Edits to a minibinder modelled against GrpE

The starting design was a 72-residue minibinder of two helices joined by an acidic loop, modelled against the protein GrpE. Every structure and outcome described here was computed, and no statement about binding comes from a measurement.

Target sequence: MSDEIENEAGNADLEQDATALLNAELEKLTAENAALKEQALRYAAEVENIKRRAEREGNDARAFGIQKFAQSLLGVADVLSRALASVPADVADPAFKNFIAGIDMTEKELAGAFEKNGVKKINPLKGDKFDPNLHQAVMEQPSTDVDGGGVIMVMQAGYELFGRVIRPAMVAVAAKGSAPAPAKNGYDSDDADTGDRIDTQAE

Starting design: MIEFLESLQDQFENIQKQAEELMEDLKNDDDDDDDEEEKEKILKFLENMKELIERMDERVEKLIQKLKAAQS

Predicted structure:
Amino acid sequence: MSDEIENEAGNADLEQDATALLNAELEKLTAENAALKEQALRYAAEVENIKRRAEREGNDARAFGIQKFAQSLLGVADVLSRALASVPADVADPAFKNFIAGIDMTEKELAGAFEKNGVKKINPLKGDKFDPNLHQAVMEQPSTDVDGGGVIMVMQAGYELFGRVIRPAMVAVAAKGSAPAPAKNGYDSDDADTGDRIDTQAE
Amino acid sequence: MIEFLESLQDQFENIQKQAEELMEDLKNDDDDDDDEEEKEKILKFLENMKELIERMDERVEKLIQKLKAAQS
């Protein structure tokens, strides 16, 4: 309908045009309402996703603080264990023996408290399958004792707390293509100490 | 040996400080969801470990004193 020229014969046309304009405005408002509802639903979903992520990040920050604390405890355990492992053989000094006994008691007390408080050690045996959830390979080398991908030795024990790994076990793994040698009988030639060889049991 | 023991005591002090900070954070944060039971378990763990470190520190201090007496 052109507003430049008004049609006098069209009072019914003007009433139909006004009704059409109202219906068009109703459709427009209905569509805008539906679009706004759809947008509100998308925003609500986005808000829920942001809320879930924020909760996860807050839980992760607390877990990180506990893990840092637990790692400091493990540092003490590692230091005690290394000290005990490096004790020189055949030391008679009473002060040194007392020192080592004190370190040993301290290490045992820590280990006992770990067990009581849900700290579980991750210490795979030689030949165990490497598990990337519990272990970290820090070295790979050929092995005649272990199938490829198996654990050769534990460089540093791991630990978990409340079912969460706070430190993986640091392990050496066998290189691809490694295989166990057949079981060996002992060194039958190495233990042959005949009576005509003077082996000094020198005191 | 005394230097090793003193270094260990430094680690104990650091661990005790971390435990106290975490316990304080957990006690002050009451707006977590329904994980009050998990929070209490963590607080008990921290308290037990702090007490353990205090006992270990006392033992290490006694070892240091014995070693100093033997060296003099």
């Amino acid at each position: 309908m052109s507003d430049e020229i008004e049609n006098e014969a069209g009072n019914a046309d003007l009433e139909q045009d006004a009704t059409a304009l109202l219906n068009a405005e109703l459709e427009k408002l209905t569509a805008e309402n539906a679009a706004l509802k759809e947008q509100a639903l998308r925003y609500a979903a986005e808000v829920e996703n942001i809320k879930r992520r924020a909760e996860r990040e807050g839980n992760d920050a607390r877990a990180f603080g506990i893990q840092k604390f637990a790692q400091s405890l493990l540092g003490v355990a590692d230091v005690l264990s290394r000290a005990l492992a490096s004790v020189p053989a055949d030391v008679a000094d009473p002060a040194f023996k007392n020192f080592i006994a004190g370190i040993d008691m301290t290490e045992k007390e820590l280990a006992g408290a770990f067990e009581k408080n849900g700290v579980k050690k991750i210490n795979p045996l030689k030949g165990d399958k490497f598990d990337p959830n519990l272990h970290q390979a820090v070295m790979e080398q050929p092995s005649t004792d272990v199938d490829g991908g198996g654990v050769i030795m534990v460089m540093q024990a791991g630990y978990e707390l409340f079912g969460r790994v706070i430190r993986p076990a640091m392990v050496a793994v066998a290189a691809k293509g490694s295989a166990p040698a057949p079981a060996k009988n002992g060194y039958d030639s190495d233990d042959a100490d005949t009576g005509d060889r003077i082996d000094t049991q020198a005191e | 040996m005394i230097e090793f023991l003193e270094s260990l005591q430094d680690q104990f002090e650091n661990i005790q400080k971390q435990a106290e900070e975490l316990m304080e954070d957990l006690k002050n944060d009451d707006d977590d969801d329904d994980d009050e039971e998990e929070k209490e378990k963590i607080l008990k763990f921290l308290e037990n470990m702090k007490e353990l470190i205090e006992r270990m520190d006392e033992r290490v201090e006694k070892l240091i004193q014995k070693l100093k007496a033997a060296q003099s």

Both binder helices lay against a largely helical, nonpolar face of the target. Along the first, binder Phe4 met target Val79, Ala83, Phe99 and Ile103, while Ile15, Ala19 and Leu22 gathered around target Phe69. Along the second, binder Phe45 and Met49 approached the same Phe69 and its neighbours, Arg55 and Arg59 formed salt bridges with target Glu109, and Leu67 reached target Ala95. A script chose the edits, and each trial was built on and compared with the best design so far, called the current lead.

Trial 1. L8V+F45I changed both helices. Binder Leu8 had grazed target Val76, Val79 and Leu80, and Phe45 had rested against target Phe69, Asn117, Val119, Leu161 and Phe162. Predicted binding was reduced, and the starting design remained the current lead. The variant could not be placed reliably on the target. Both replacements were smaller and β-branched, which may have left gaps or weakened the helices, but their effects could not be separated.

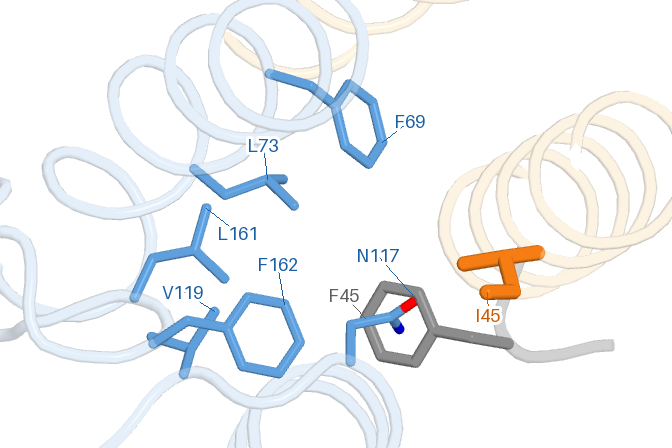
F45I beside target Phe69, Asn117, Val119, Leu161 and Phe162, with the old side chain in gray, the new one in orange and target residues in blue. The close-ups each come from a single predicted structure, whose polar contacts are dashed; some don't hold up in repeat predictions, and the text doesn't count them.

Trial 2. L46F+R59Q altered the second helix, where binder Leu46 had touched target Phe69, and Arg59 had made a hydrogen bond to target Thr106 and a salt bridge with Glu109. The variant was inferior by the score and was discarded. Its position on the target was uncertain. Glutamine lacks the charge for a salt bridge, and a new ring might have crowded target Phe69, so either edit could have been responsible.

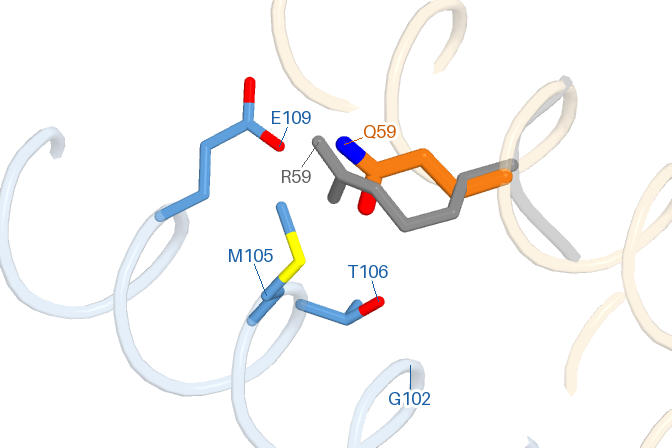
R59Q superposed on the current lead's pose, near target Met105, Thr106 and Glu109.

Trial 3. K41R+K66D replaced two binder lysines. Lys41 had lain against target Phe162, whereas Lys66 had no consistent partner. The pair improved predicted binding, and this variant became the current lead. Arg41 retained the contact with target Phe162, and binder Asp66 brushed target Asn98. The flat guanidinium group of arginine can lie favourably over an aromatic ring, which may have helped, although neither edit was tested alone.

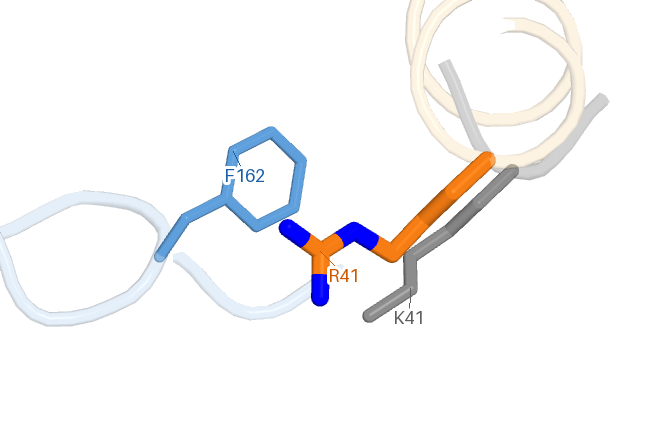
K41R next to target Phe162.

Trial 4. L67E was a single edit near the end of the second helix, at a leucine that had contacted target Ala95. Predicted binding was greatly reduced, and the edit was dropped. No dependable model of the complex emerged. The likely cause was the exchange of a nonpolar side chain for a carboxylate, which is costly to shield from water against a surface offering no compensating charge.

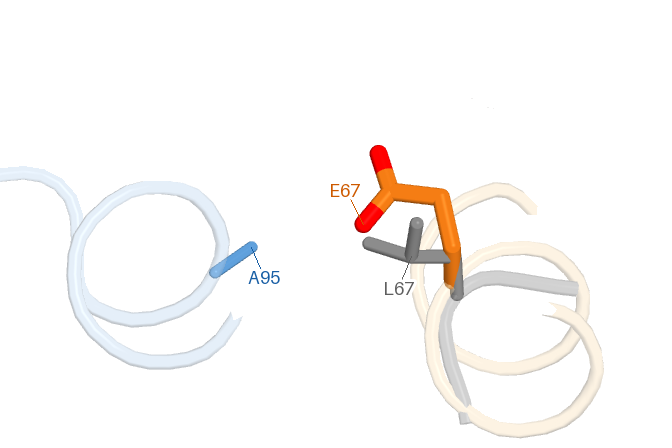
L67E overlaid on the current lead's pose, beside target Ala95.

Trial 5. M1L+L5E changed the binder's amino-terminal end, where Met1 had touched target Phe96 and Phe99, and Leu5 had also met Phe99. This variant was far inferior by the score, so the current lead stood. The binding arrangement was left unresolved. A charge beside target Phe99 was a plausible cause, though the loss of the flexible methionine may also have mattered.

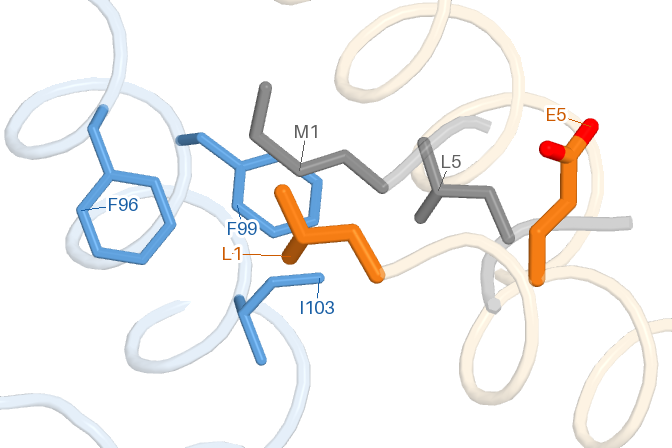
M1L+L5E with target Phe96, Phe99 and Ile103.

Trial 6. F45L was made alone, at the binder ring that had spanned target Phe69, Asn117, Val119, Leu161 and Phe162. A large reduction in predicted binding followed, and Phe45 was retained. The variant had no well-defined placement. Because leucine is also hydrophobic, the result suggested that this site needed the size or flat aromatic shape of phenylalanine, in agreement with the isoleucine variant of trial 1.

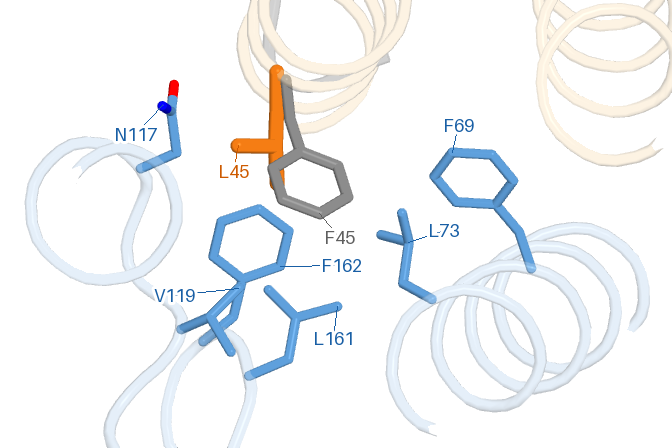
F45L placed on the current lead's pose, among target Phe69, Asn117, Val119, Leu161 and Phe162.

Trial 7. M1F+I15T involved binder Met1, which had lain on target Phe96 and Phe99, and Ile15, which had covered target Phe69, Ser72 and Leu73. The variant proved far inferior by the score and was set aside. Its contacts could not be assigned with confidence. Threonine would have brought less bulk and a hydroxyl group to a mostly nonpolar patch, while a rigid ring might have fitted poorly at position 1. The trial did not distinguish these explanations.

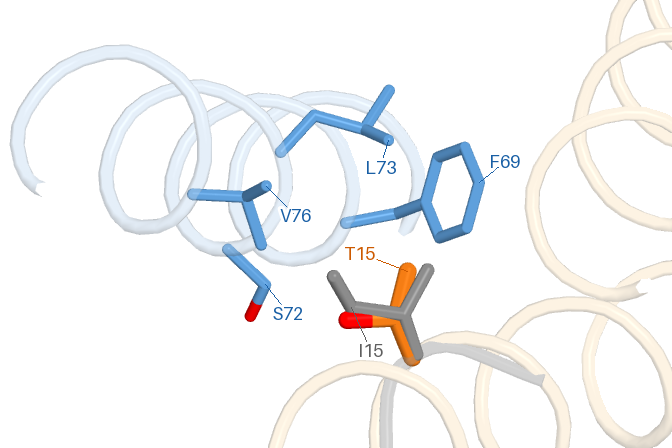
I15T superposed on the current lead's pose, facing target Phe69, Ser72, Leu73 and Val76.

Trial 8. Q16I replaced a glutamine in the binder's first helix that had made no persistent contact with the target. Predicted binding was improved, and the edit entered the current lead. Ile16 did not engage the target either, and the only new feature was the approach of binder Asp31 to the similarly charged target Glu55. The contacts therefore did not explain the gain, which might have arisen from packing within the binder.

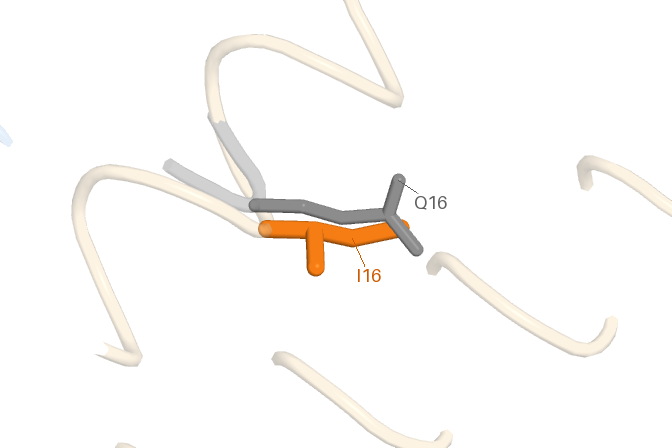
Q16I, with no target residue near enough to be drawn.

Trial 9. I15L+Q71A combined an edit at binder Ile15, which had sat against target Phe69, Ser72 and Leu73, with one at Gln71, which had no regular partner. Predicted binding was essentially unchanged, and neither edit was kept. Leu15 met the same target residues, and Ala71 stayed clear of the interface. Binder Arg59 gained a contact with target Met105, while Gln18 lost its hydrogen bond to target Ser72. Position 15 appeared to accept a differently branched nonpolar side chain of equal size.

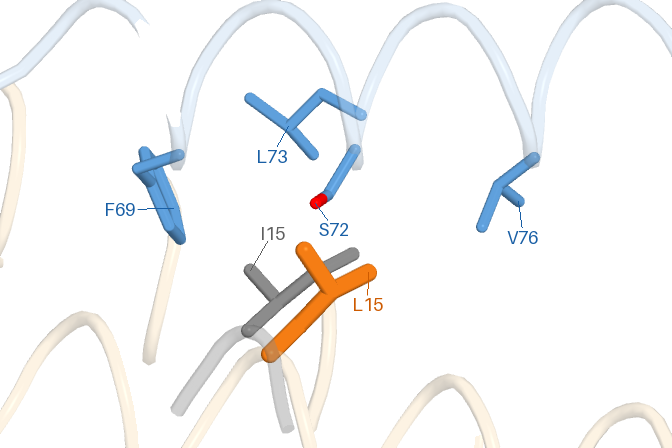
I15L against target Phe69, Ser72, Leu73 and Val76.

Trial 10. L5A+D10R modified the first helix, where binder Leu5 had contacted target Phe99 and Asp10 had formed no lasting target contact. The variant was far superior by the score and took over as the current lead. Ala5 still touched target Phe99, and Arg10 found no partner, so the contacts gave no clear reason for so large a gain. A small, uncharged residue may have fitted the ring more comfortably, or the exchange of aspartate for the more helix-favouring arginine may have steadied the binder.

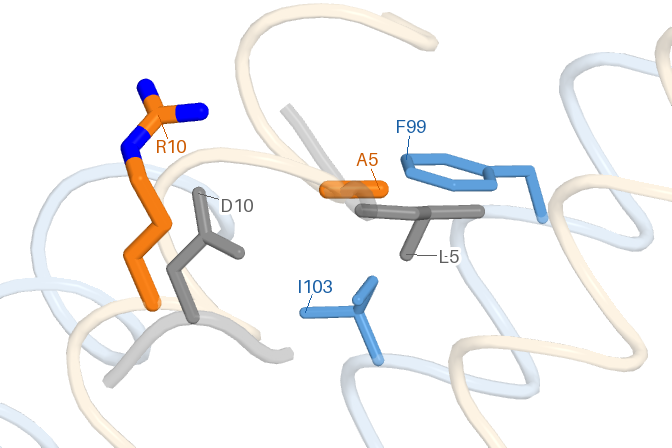
L5A+D10R, shown with target Phe99 and Ile103.

Trial 11. I42D+L52A replaced two nonpolar residues of the second helix. Binder Ile42 had touched target Ile66, and Leu52 had rested on target Glu109, Leu110 and Ala113. Together the edits improved predicted binding, and both were carried forward. Asp42 kept the contact with target Ile66 and formed a salt bridge with target Arg62. Binder Asp35 and Glu38 also paired with that arginine, while Asp29 released it. Ala52 only skimmed target Glu109 and Ala113, binder Asn48 settled against target Asn117, and binder Gln18 lost its packing against target Phe69. The acidic cluster around target Arg62 was a plausible source of the gain, though L52A may have contributed.

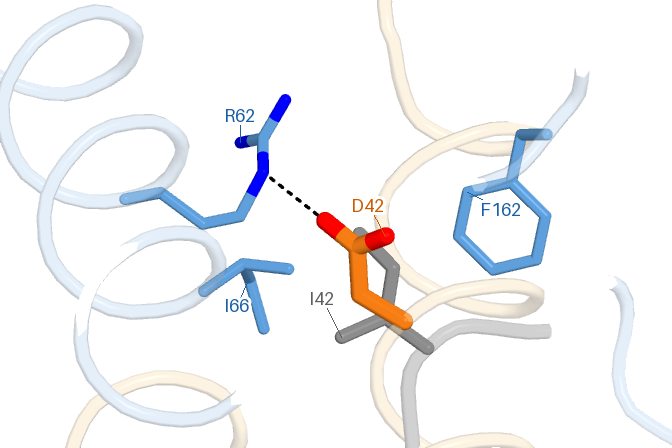
I42D near target Arg62, Ile66 and Phe162.

Trial 12. L8M+D42W changed binder Leu8, by then in contact with target Leu80, and Asp42, which had paired with target Arg62 and touched Ile66. The result was inferior by the score, leaving the current lead in place. Met8 preserved the contact with target Leu80, Trp42 spread over target Ile66, Leu161 and Phe162, and binder Arg55 gained packing against target Glu109. However, the salt bridges from binder positions 35, 38 and 42 to target Arg62 disappeared, as did the contact of binder Leu46 with target Ile66. The added nonpolar surface apparently failed to repay these losses, although an effect of L8M could not be excluded.

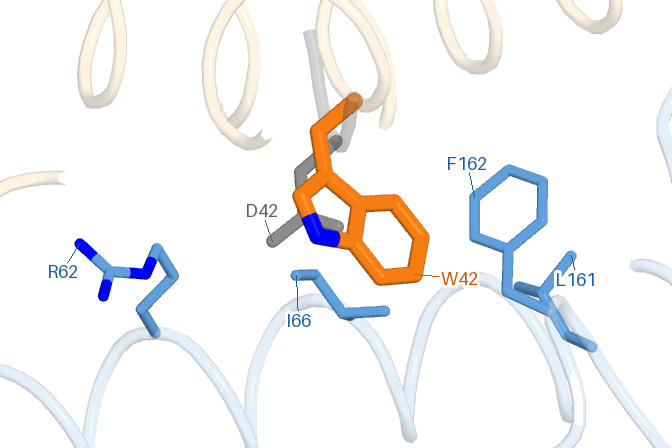
D42W among target Arg62, Ile66, Leu161 and Phe162.

Trial 13. A19I+L46E affected two binder residues that had bordered target Phe69, with Leu46 also touching target Ile66. Predicted binding was sharply reduced, and the pair was rejected. Both new side chains still met target Phe69, but Glu46 no longer reached Ile66, and binder Asp35 lost its salt bridge with target Arg62. New contacts from binder Phe12 to target Thr106 and from binder Gln18 to target Phe69 did not compensate. A carboxylate in this nonpolar region was probably unfavourable, and the bulkier Ile19 may have added crowding.

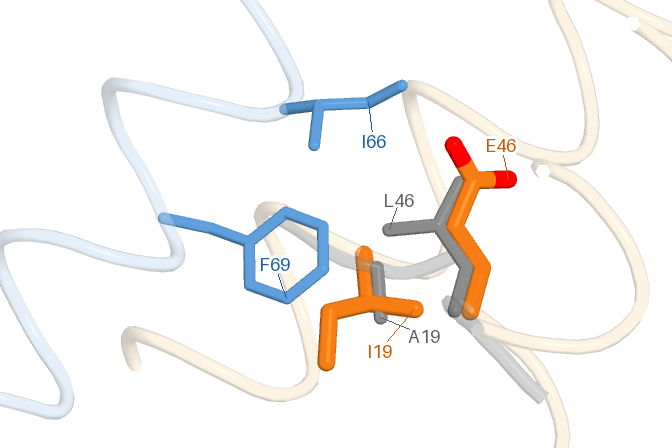
A19I+L46E around target Ile66 and Phe69.

Trial 14. Q18R+L67I replaced binder Gln18, which had hydrogen-bonded to target Ser72, and Leu67, which by then contacted both target Ala95 and Phe99. The variant was about level by the score, and the current lead was retained. Arg18 gave up the hydrogen bond and lay against target Phe69, while Ile67 touched only target Phe99. The hydrogen bond thus seemed replaceable, and isoleucine seemed to preserve enough nonpolar contact at position 67.

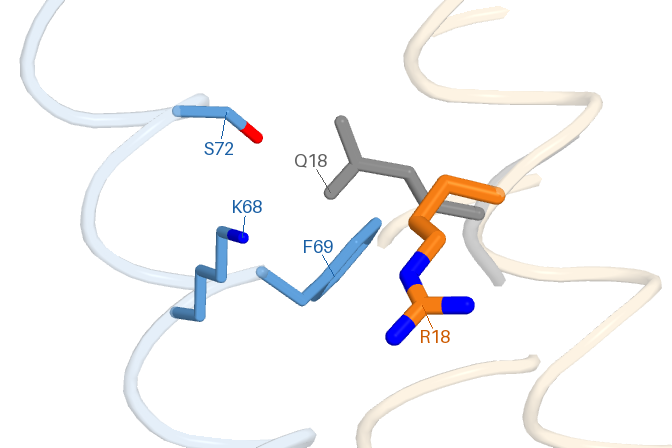
Q18R beside target Lys68, Phe69 and Ser72.

Trial 15. F45H+A52F edited binder Phe45, which had occupied the patch formed by target Phe69, Asn117, Val119, Leu161 and Phe162, and Ala52, which had lightly touched target Glu109 and Ala113. The pair strongly reduced predicted binding and was not adopted. No trustworthy placement was obtained. Histidine is aromatic but smaller and more polar than phenylalanine, so it may have filled the patch poorly, as was inferred for leucine. A large ring at position 52 could also have obstructed the fit.

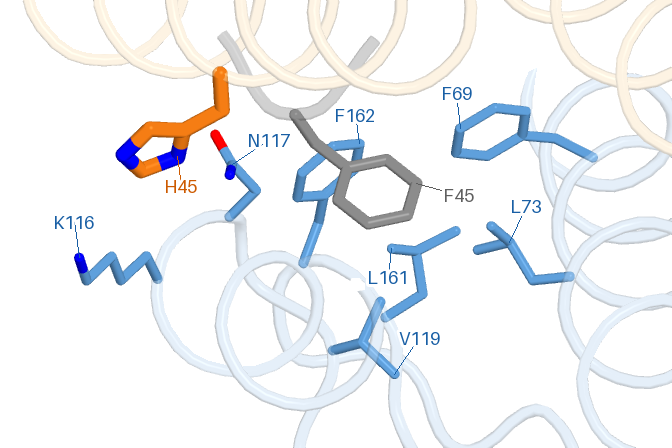
F45H with target Phe69, Asn117, Val119, Leu161 and Phe162.

Trial 16. L22N+L67F changed binder Leu22, which had lain over target Gly65 and Phe69, and Leu67, which had met target Ala95 and Phe99. Predicted binding remained much the same, as did the current lead. Asn22 touched only target Gly65, whereas Phe67 kept both partners. Elsewhere, binder Ile15 reached target Val76, binder Phe4 left target Phe99, and binder Asp29 replaced Glu38 in pairing with target Arg62. Position 67 again seemed tolerant of a nonpolar substitute, although opposing effects of the edits might have cancelled.

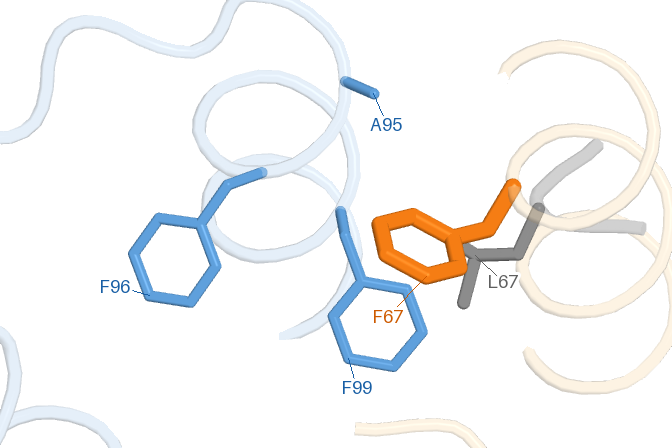
L67F next to target Ala95, Phe96 and Phe99.

Trial 17. D33R+N48H reversed the charge of binder Asp33, a loop residue without a stable target contact, and replaced Asn48, which had leaned on and hydrogen-bonded to target Asn117. Predicted binding was effectively unchanged, and the edits were left out. Arg33 remained unpaired, and His48 reproduced both interactions with target Asn117. Histidine can donate or accept a hydrogen bond much as asparagine does, which probably allowed the exchange.

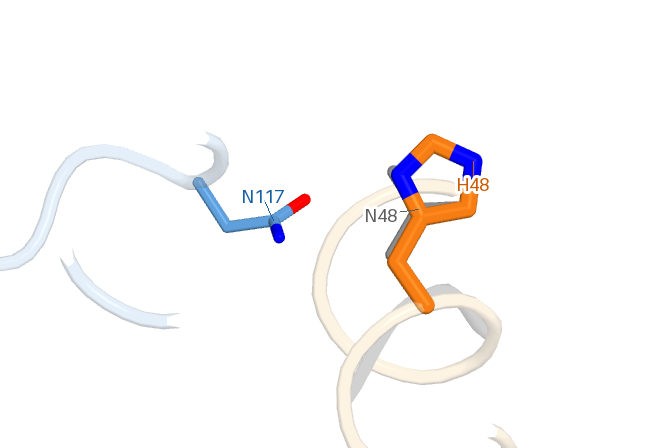
N48H alongside target Asn117.

The best design overall came from trial 11 and carried L5A+D10R+Q16I+K41R+I42D+L52A+K66D. It was far superior to the starting design by the score, and its interface was predicted with confidence.

Final design: MIEFAESLQRQFENIIKQAEELMEDLKNDDDDDDDEEEKERDLKFLENMKEAIERMDERVEKLIQDLKAAQS

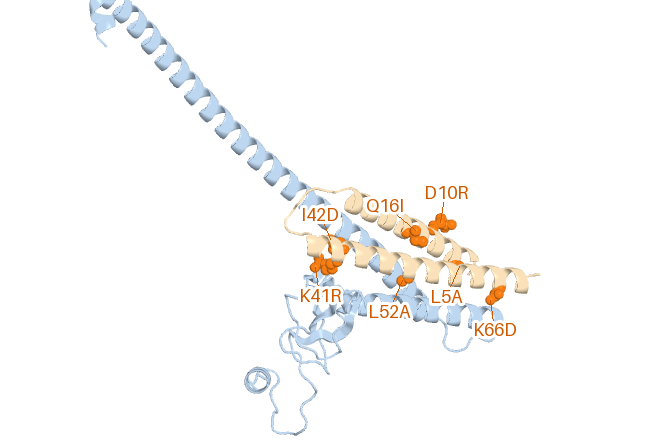
The whole final complex, with the target in pale blue, the binder in pale orange and side chains that differ from the start as orange spheres.

Taken together, the predictions favoured a nonpolar core around target Phe69, extending towards target Phe99. The clearest requirements were phenylalanine at binder position 45, where even leucine was poorly tolerated, and a nonpolar residue at 67, where leucine, isoleucine and phenylalanine all appeared acceptable. Paired edits pointed less firmly to isoleucine or leucine at 15, leucine at 46, methionine at 1 and alanine at 5, 19 and 52. Binder Phe4, Met49 and Met56 also made broad contacts but were never varied.

At the margins, the predictions favoured complementary polar groups: acidic binder residues at 35, 38 and 42 around target Arg62, arginines at 55 and 59 facing target Glu109, arginine at 41 against target Phe162, and asparagine or histidine at 48 for target Asn117. Arg10 and Ile16 accompanied gains without steadily touching the target. The predictions argued against a carboxylate at binder position 67, and probably at 5 and 46, against smaller or more polar side chains at 45 and probably 15, and against trading the salt bridges to target Arg62 for nonpolar bulk.